User: I have an antibody Fv designed against a DUF4160 domain-containing protein from Castellaniella.

Target: MATILRFEGWRVVIYPNDHRPPHVHVIGHDAEAVFWLNCPHGPPEPARIAGLAHHTLSRIRKRLEAHAHLLCLHWSMTHDDL

Starting design: VH: DVQLQESGPSLVKPSQTLSLTCSVTGDSITRGYWSWIRKFPGNRLEYMGYVNQGGSTNYNPSLKSRISITRDTSKNQYYLDLNSVTTEDTATYYCANLSYYYWGQGTLVTVSA VL: DIVLTQSPATLSVTPGNSVSLSCRASQSVGYNLHWYQQKSHESPRLLIKYAFIRKSGIPSRFSGSGSGTDFTLSINSVETEDFGMYFCQQDWSVPYTFGGGTKLEIK

In silico complex, binder last:
């Protein structure tokens, strides 16, 4: 498990055992979401949401989009073309 | 197993619209970036544009007034329309997904009177 | 547009020798630089993604390095099946662009 970003109490994580399509887990105190990255350019797209209000989701999405290239690079570094 | 296959006419007259189809099997076109790329005589590659997972498009500015990329998700196909072609549009046209680096085999389109 | 300049345009090499191919970007592309091989009458084949990550199934004699504006594809101990065209491609920003290519040919 690799934490790629931290912001506003959230951790953005890529798990080595996960499969395509490229995605990240956004983990907070009482909430979690999964976003498809849509590499290379995004925009990131919510795949699964638990415990998130819409305004919080929008802020997370914007922060992920600002780092889309970094997140896509880390996905490629973590996962072989399996 | 993902496969992309281009189809359409191999000869188009100047001023007409070049129309190509990319048929995709083994993956859904509702994910990732689905692109058109062409290779000119002399081995120069040009990225033409994409349609993404949400149906949004982005076109090379050099083609923006002439190009349209569309899709039909029920057929798992996406399309290229290039308007007002000239002989300088003669090229091998590829469909490709550059998120997973899949390419079609390419189709030569000649623009000639 | 980000211009990718590949050099040399043609590289003649005796099989068994090693070569390096250069790709220079007109502005930074971070690590978003990918290397393709294209043989006659074939579609491009990805060799290296993100400057340095070799695609699964590509021989270990291929490697990539660099970031930002300067990138290198290295082929150690060139084999006869390696002859063909090599292109770099950036997807840092739209429009995505390709380099002009390097032709690798037998000396």

How does it sit on the target?

Model: The structures and every effect on binding here are computed judgements of a modelled interface, not measurements. Numbering runs sequentially along each chain rather than following an antibody scheme.

The Fv grips a loop and a helix. Around the target's loop from Asn38 to Gly42 sit heavy-chain Tyr33, Gln53 and Ser99 and light-chain Asp91 and Tyr96. Along the helix, light-chain Asn32 and Trp92 meet target His69, while light-chain Tyr31, Tyr50, Phe52 and Ile53 cover target Cys72, Leu73, Ser76 and Met77. Heavy-chain Tyr100 and Tyr102 reach a second target loop at Arg20.

User: Each trial builds on the best design so far, the template. What is your verdict on light-chain Tyr50 to Thr with Asp91 to Glu?

Model: Very unfavourable; predicted binding drops sharply. In the template, Tyr50 in CDR-L2 lies across target Cys72, Leu73 and Ser76, and Asp91 in CDR-L3 rests against target Pro40. The mutant cannot be placed reliably on the target. Threonine may be too small to cover the helix, or glutamate too long for its space, but the pair cannot be separated.

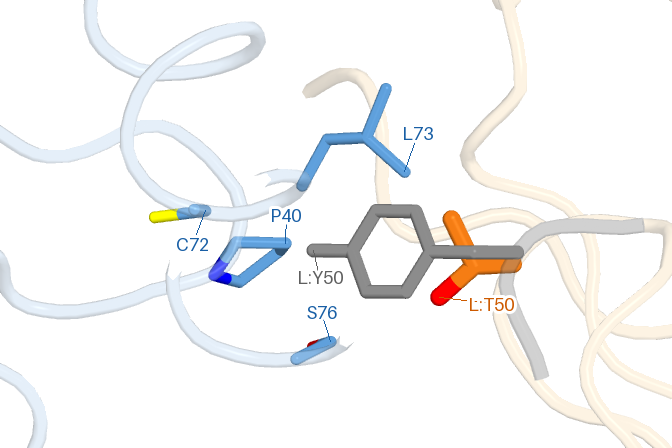
Light-chain Tyr50 to Thr, with the old side chain gray, the new one orange, and target Pro40, Cys72, Leu73 and Ser76 blue. In every panel, a dashed line is a polar contact in that particular model; a bond that most other predictions lack is treated as absent in the text.

User: Should heavy-chain Gln53 to Asn with light-chain Val94 to Leu go into affinity maturation?

Model: Yes; they are predicted to boost binding and enter the template. Gln53 in CDR-H2 packs against target Asn38, whereas the shorter Asn53 just brushes target Glu45. Val94 in CDR-L3 grazes target His41, and Leu94 makes no lasting contact. Heavy-chain Tyr33 trades target Cys39 and Pro40 for Asn38. These shifts do not clearly explain the gain.

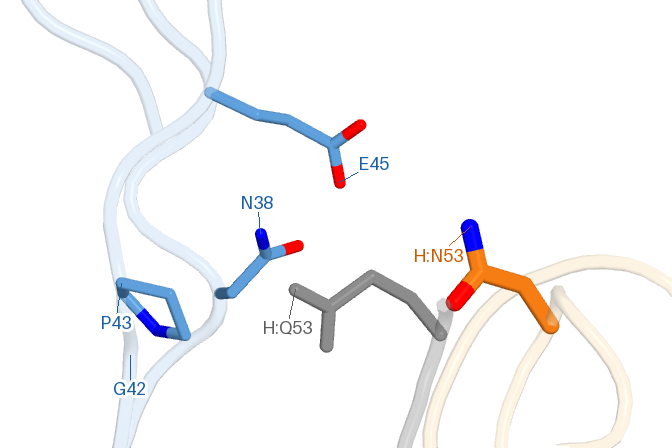
Heavy-chain Gln53 to Asn near target Asn38 and Glu45.

User: Does heavy-chain Tyr100 to Leu with light-chain Trp92 to Leu give stronger binding than the template?

Model: No, predicted binding weakens greatly. Tyr100 in CDR-H3 rests on target Arg20, Pro22 and Leu82, and leucine holds none of them. Leu92 in CDR-L3 keeps tryptophan's packing and backbone hydrogen bond with target His69. Elsewhere, heavy-chain Tyr102 loses its hydrogen bond to target Arg20, and heavy-chain Tyr33 leaves target His41. Either missing ring could be responsible.

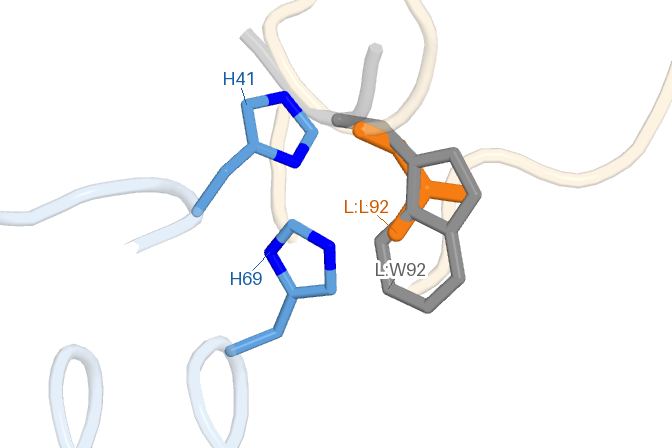
Light-chain Trp92 to Leu with target His41 and His69.

User: Rate heavy-chain Asn52 to Phe.

Model: Beneficial, according to the prediction, so it joins the template. Asn52 in CDR-H2 has no stable contact, but phenylalanine packs against target Asn38, and heavy-chain Tyr33 regains target Pro40. The broad ring probably fills space beside the loop that a small amide leaves open.

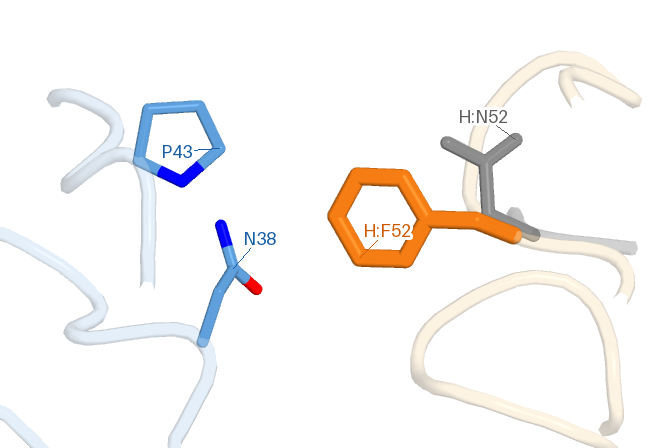
Heavy-chain Asn52 to Phe beside target Asn38 and Pro43.

User: Does heavy-chain Tyr33 to His with light-chain Tyr96 to Glu favour binding or disfavour it?

Model: The pair is predicted to favour it and is carried forward. In CDR-H1, His33 keeps tyrosine's contact with target His41 and its hydrogen bond to the Gly42 backbone, but packs on Asn38 instead of Cys39 and Pro40. In CDR-L3, Glu96 both packs on and hydrogen-bonds to target His41, as tyrosine does, and light-chain Leu94 now touches that histidine too. A carboxylate may be the better partner for an imidazole, though neither mutation is tested alone.

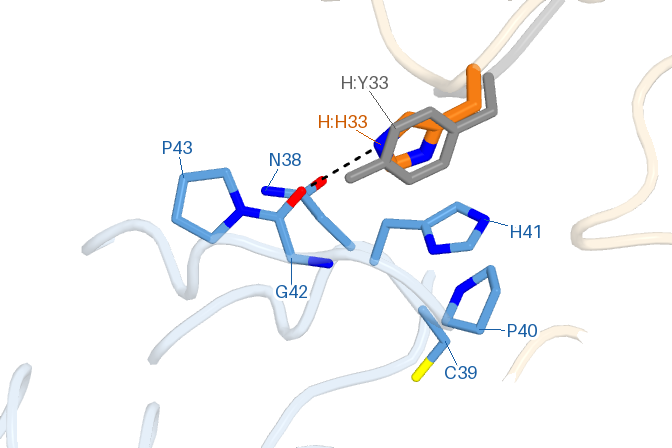
Heavy-chain Tyr33 to His along the target loop from Asn38 to Pro43.

User: What verdict would you give light-chain Tyr50 to Met with Ser56 to Tyr?

Model: Unfavourable; predicted binding goes down. Met50 keeps target Leu73 but gives up Cys72 and Ser76. Position 56, also in CDR-L2, only skims the target, at Asp81 before and Asp80 after. Light-chain Asn32 lets go of target His69, and light-chain Lys49 loses its salt bridge to target Asp81. A thin, flexible side chain may cover the helix less well than a ring.

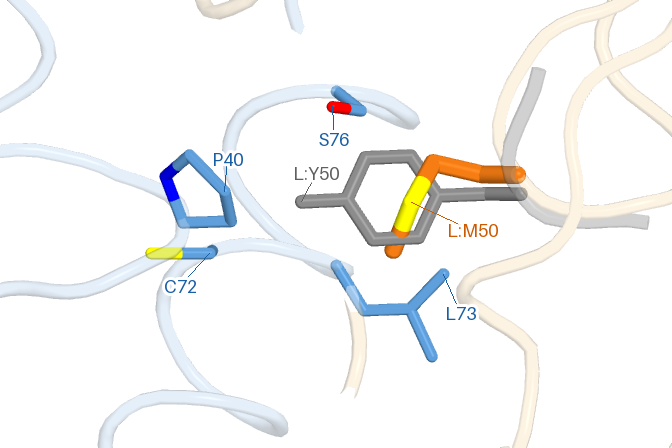
Light-chain Tyr50 to Met near target Cys72, Leu73 and Ser76.

User: Should light-chain Tyr50 to Arg go into the maturation round?

Model: No; it is predicted to undermine binding. Arginine reaches target Cys72, Leu73 and Ser76 just as tyrosine does, although light-chain Asn32 stops packing on target His69. Since this mutation stands alone, it suggests that reach is not enough: this largely nonpolar patch seems to prefer a rigid, uncharged ring.

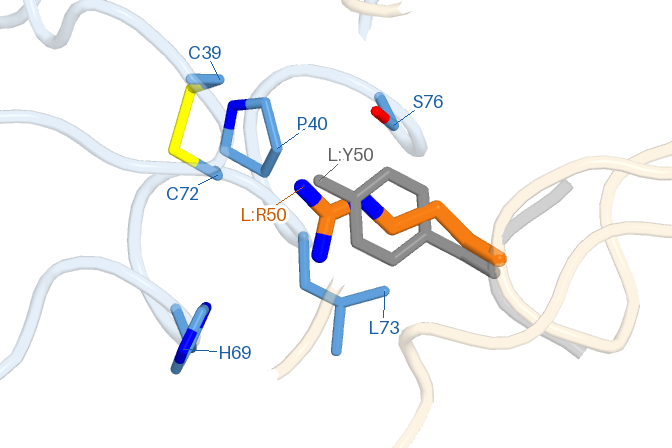
Light-chain Tyr50 to Arg with target His69, Cys72, Leu73 and Ser76.

User: Does light-chain Lys55 to Arg strengthen binding?

Model: No; predicted binding roughly matches the template, which stays as it is. Lys55 in CDR-L2 forms a salt bridge with target Asp81, while arginine finds no regular partner despite its charge. The bridge appears to contribute little, as is common for ion pairs exposed to water.

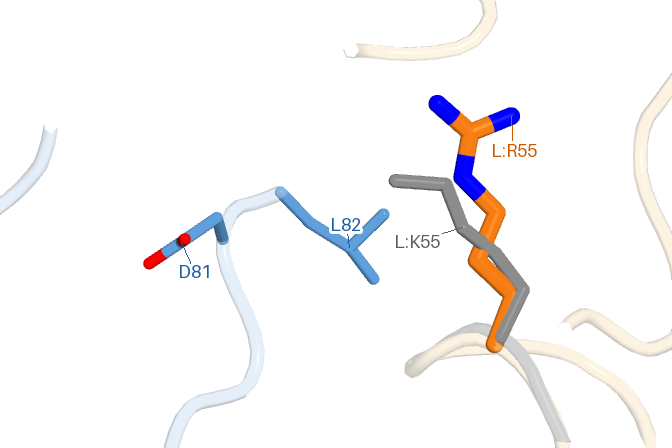
Light-chain Lys55 to Arg near target Asp81 and Leu82.

User: How would you rate heavy-chain Phe52 to Lys?

Model: Most likely harmful to modelled binding. In the current template, Phe52 packs on target Asn38 and Pro43, whereas lysine merely grazes Gly42 and Pro43. The salt bridge from light-chain Lys49 to target Asp81 also goes. Like the original asparagine, lysine lacks a flat nonpolar face, which this site seems to reward.

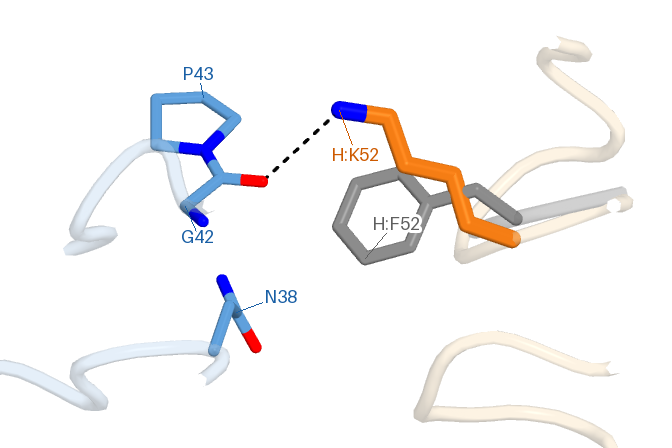
Heavy-chain Phe52 to Lys beside target Asn38, Gly42 and Pro43.

User: Does light-chain Leu94 to Arg favour or disfavour binding?

Model: It is predicted to disfavour it. Arginine keeps leucine's packing on target His41 and adds a hydrogen bond to that residue's backbone. Heavy-chain Tyr100 and Tyr101 also gain target Leu82, while light-chain Lys49 swaps its bridge to target Asp81 for packing on Ser76. The added contacts do not account for the decline; perhaps a positive charge sits poorly beside the histidine.

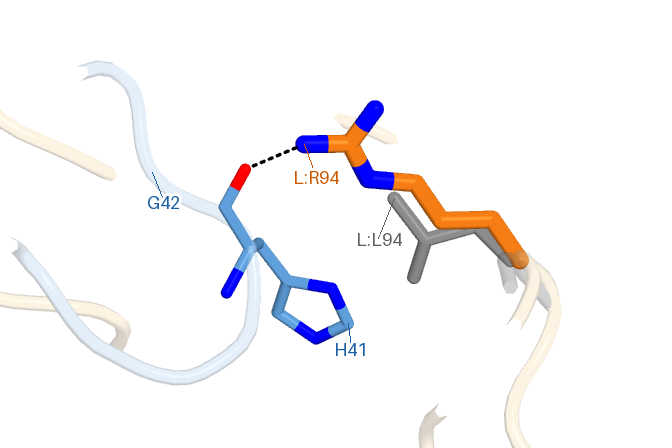
Light-chain Leu94 to Arg beside target His41 and Gly42.

User: Your verdict on heavy-chain Phe52 to His with light-chain Trp92 to Ser?

Model: Unfavourable; computed binding falls. His52 holds target Asn38 but loses Pro43. Ser92 retains the backbone hydrogen bond to target His69 without the packing. Heavy-chain Arg31 gains a hydrogen bond to target Asn38, but light-chain Asn32 loses its bond to His69, and light-chain Lys49 its bridge to Asp81. Both mutations remove nonpolar surface, so either may be costly.

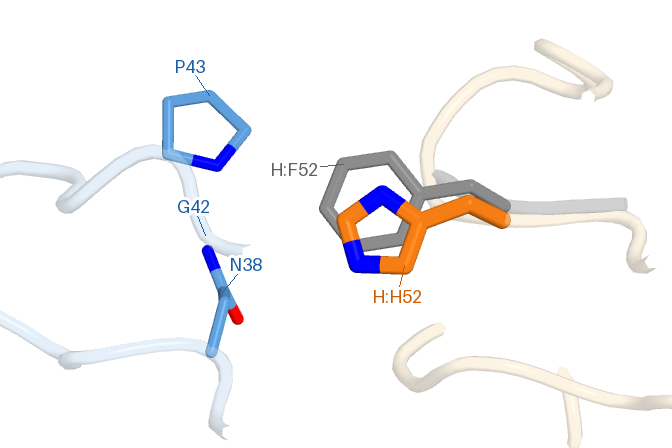
Heavy-chain Phe52 to His near target Asn38, Gly42 and Pro43.

User: Does light-chain Lys55 to Asn with Trp92 to Lys belong in the maturation round?

Model: No; the pair is expected to weaken binding. Asn55 drops the salt bridge to target Asp81, while Lys92 keeps both the packing and the backbone hydrogen bond at target His69. Arginine at position 55 loses the same bridge without a predicted penalty, so suspicion falls on position 92, where lysine may be a poor substitute for a broad indole.

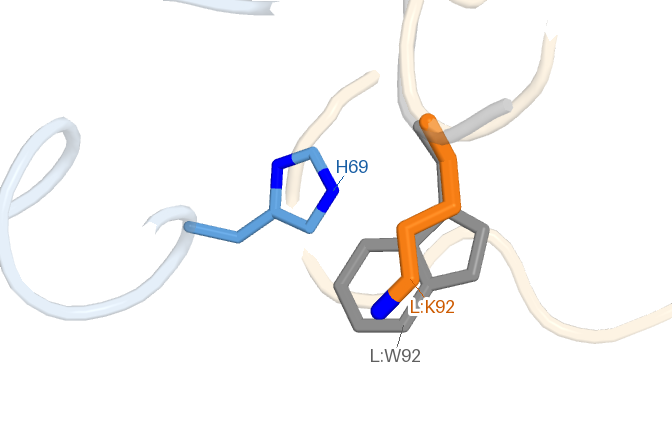
Light-chain Trp92 to Lys beside target His69.

User: Does heavy-chain His33 to Asp with light-chain Trp92 to Asn bring about stronger binding?

Model: No, predicted binding becomes much weaker. His33 packs on target Asn38 and His41 and bonds to the Gly42 backbone, but aspartate only brushes Cys39, Pro40 and His41. Asn92 keeps just the backbone bond to target His69. Heavy-chain Tyr50 picks up target His41, while light-chain Asn32 and Lys49 lose their polar links to His69 and Asp81. Small polar residues probably loosen the hold on loop and helix together.

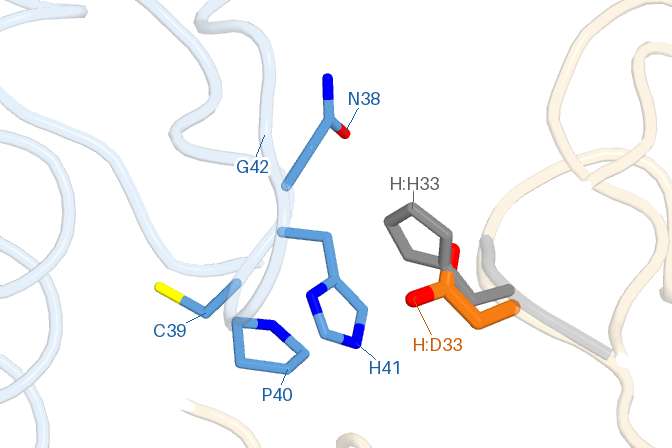
Heavy-chain His33 to Asp along the target loop from Asn38 to Gly42.

User: Rate heavy-chain Tyr100 to Ser with Tyr101 to Arg.

Model: Most likely neutral for predicted binding, so the template is unchanged. Ser100 gives up target Arg20 and Pro22, and heavy-chain Tyr102 loses its bond to Arg20. Tyr101 has no firm contact, and arginine there just grazes target Pro40. Meanwhile heavy-chain Leu98 gains target Pro40 and heavy-chain Tyr50 gains His41. Either these compensate or the Arg20 loop matters little, which hints that Trp92 contributes to the earlier double-leucine result.

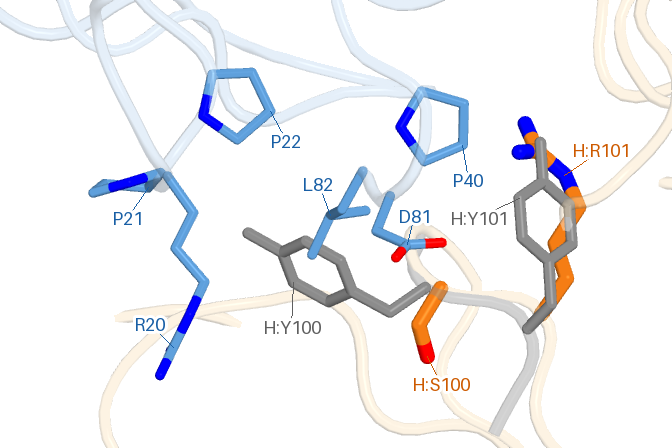
Heavy-chain Tyr100 to Ser and Tyr101 to Arg with target Arg20, Pro22, Pro40 and Leu82.

User: Which way does light-chain Ile53 to Leu with Lys55 to Arg push binding?

Model: Neither way in the prediction, and the pair is not kept. Leu53 in CDR-L2 covers target Ser76 and Met77 as isoleucine does, and Arg55 again loses target Asp81. An aliphatic side chain of the same size seems to serve equally well here.

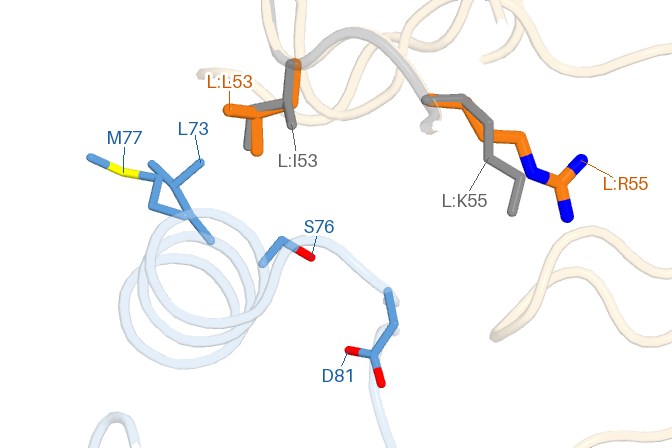
Light-chain Ile53 to Leu and Lys55 to Arg with target Ser76, Met77 and Asp81.

User: What is the verdict on heavy-chain Tyr50 to Gln with light-chain Lys49 to His?

Model: Strongly unfavourable; predicted binding plunges. Heavy-chain position 50, in CDR-H2, only grazes target His41 either way. Light-chain Lys49, a framework residue, exchanges its bridge to target Asp81 for faint contact with Ser76, Asp80 and Leu82. Heavy-chain Arg31 loses its packing on target Trp36 and its salt bridge to Glu45, and heavy-chain His33 trades packing on Asn38 for a bond to its backbone. The tyrosine may support neighbouring loops, though its role is not isolated.

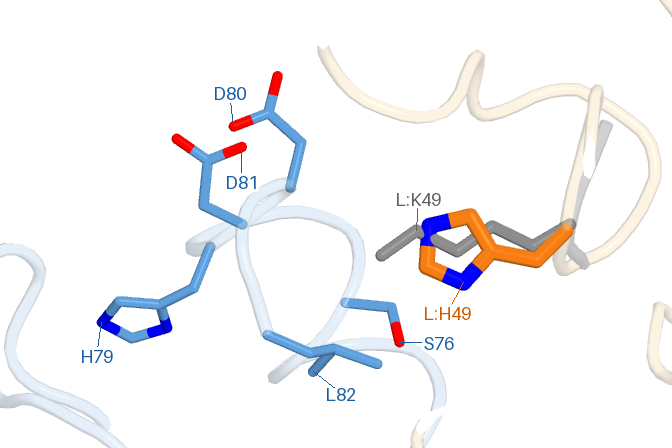
Light-chain Lys49 to His near target Ser76, Asp80, Asp81 and Leu82.

User: Should heavy-chain Tyr50 to Phe with light-chain Ile53 to Thr go into maturation?

Model: No; they are predicted to reduce binding. Phe50 skims target His41 just like tyrosine, but Thr53 loses target Ser76 and Met77. Heavy-chain Tyr100 gains target Leu82, and light-chain Lys49 loses its bridge to Asp81. Threonine is plausibly too small and polar for the methionine, although the missing tyrosine hydroxyl could also matter.

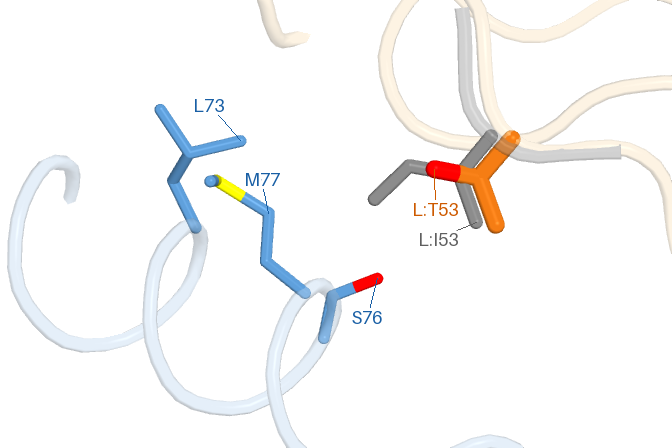
Light-chain Ile53 to Thr near target Leu73, Ser76 and Met77.

User: Does light-chain Lys49 to Tyr give stronger binding?

Model: No; predicted binding stays about level, and the template stands. Tyrosine replaces the salt bridge to target Asp81 with packing on Ser76 and Leu82, and heavy-chain Tyr100 and Tyr101 also settle on Leu82. Packing can apparently stand in for the bridge, so its loss alone is unlikely to explain the declines in other trials.

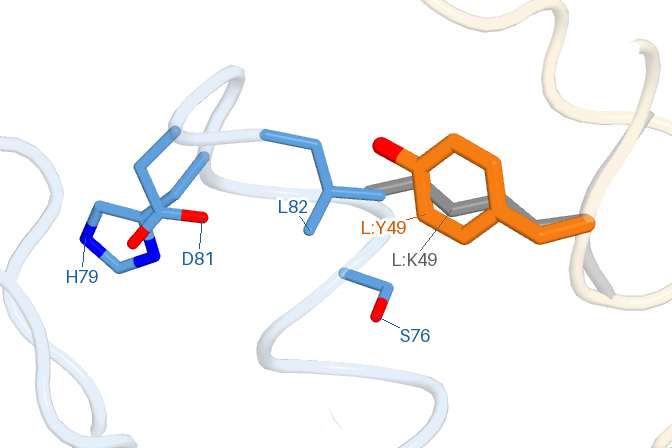
Light-chain Lys49 to Tyr near target Ser76, Asp81 and Leu82.

User: Which design comes out best overall?

Model: The template carrying heavy-chain Tyr33 to His, Asn52 to Phe and Gln53 to Asn, with light-chain Val94 to Leu and Tyr96 to Glu. It is predicted to bind far better than the start, with a confidently modelled interface.

Final design: VH: DVQLQESGPSLVKPSQTLSLTCSVTGDSITRGHWSWIRKFPGNRLEYMGYVFNGGSTNYNPSLKSRISITRDTSKNQYYLDLNSVTTEDTATYYCANLSYYYWGQGTLVTVSA VL: DIVLTQSPATLSVTPGNSVSLSCRASQSVGYNLHWYQQKSHESPRLLIKYAFIRKSGIPSRFSGSGSGTDFTLSINSVETEDFGMYFCQQDWSLPETFGGGTKLEIK

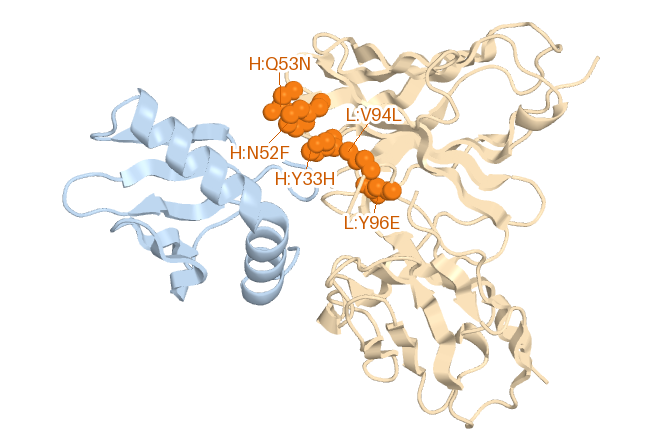
The final complex, with the target pale blue, the binder pale orange and side chains that differ from the start as orange spheres.

User: What does this target want from a binder?

Model: The predictions favour a close fit around the target loop from Asn38 to Pro43. The clearest gain is phenylalanine at heavy-chain 52, against target Asn38 and Pro43. Heavy-chain His33 with light-chain Glu96, both meeting target His41, is favoured as a pair. So is heavy-chain Asn53, which ends up hydrogen-bonded to target Glu45, with light-chain Leu94 on His41.

On the helix, they favour light-chain Tyr50 over target Cys72, Leu73 and Ser76, and isoleucine or leucine at light-chain 53 against Met77. Light-chain Trp92 on target His69 and heavy-chain Tyr50 look worth keeping, though both are only ever replaced alongside another mutation. The salt bridges to target Asp81 and the CDR-H3 contacts with Arg20 appear more negotiable.

The predictions argue against positive charge at heavy-chain 52 and light-chain 50 and 94, and against small polar residues in place of the rings at heavy-chain 33 and light-chain 50 and 92.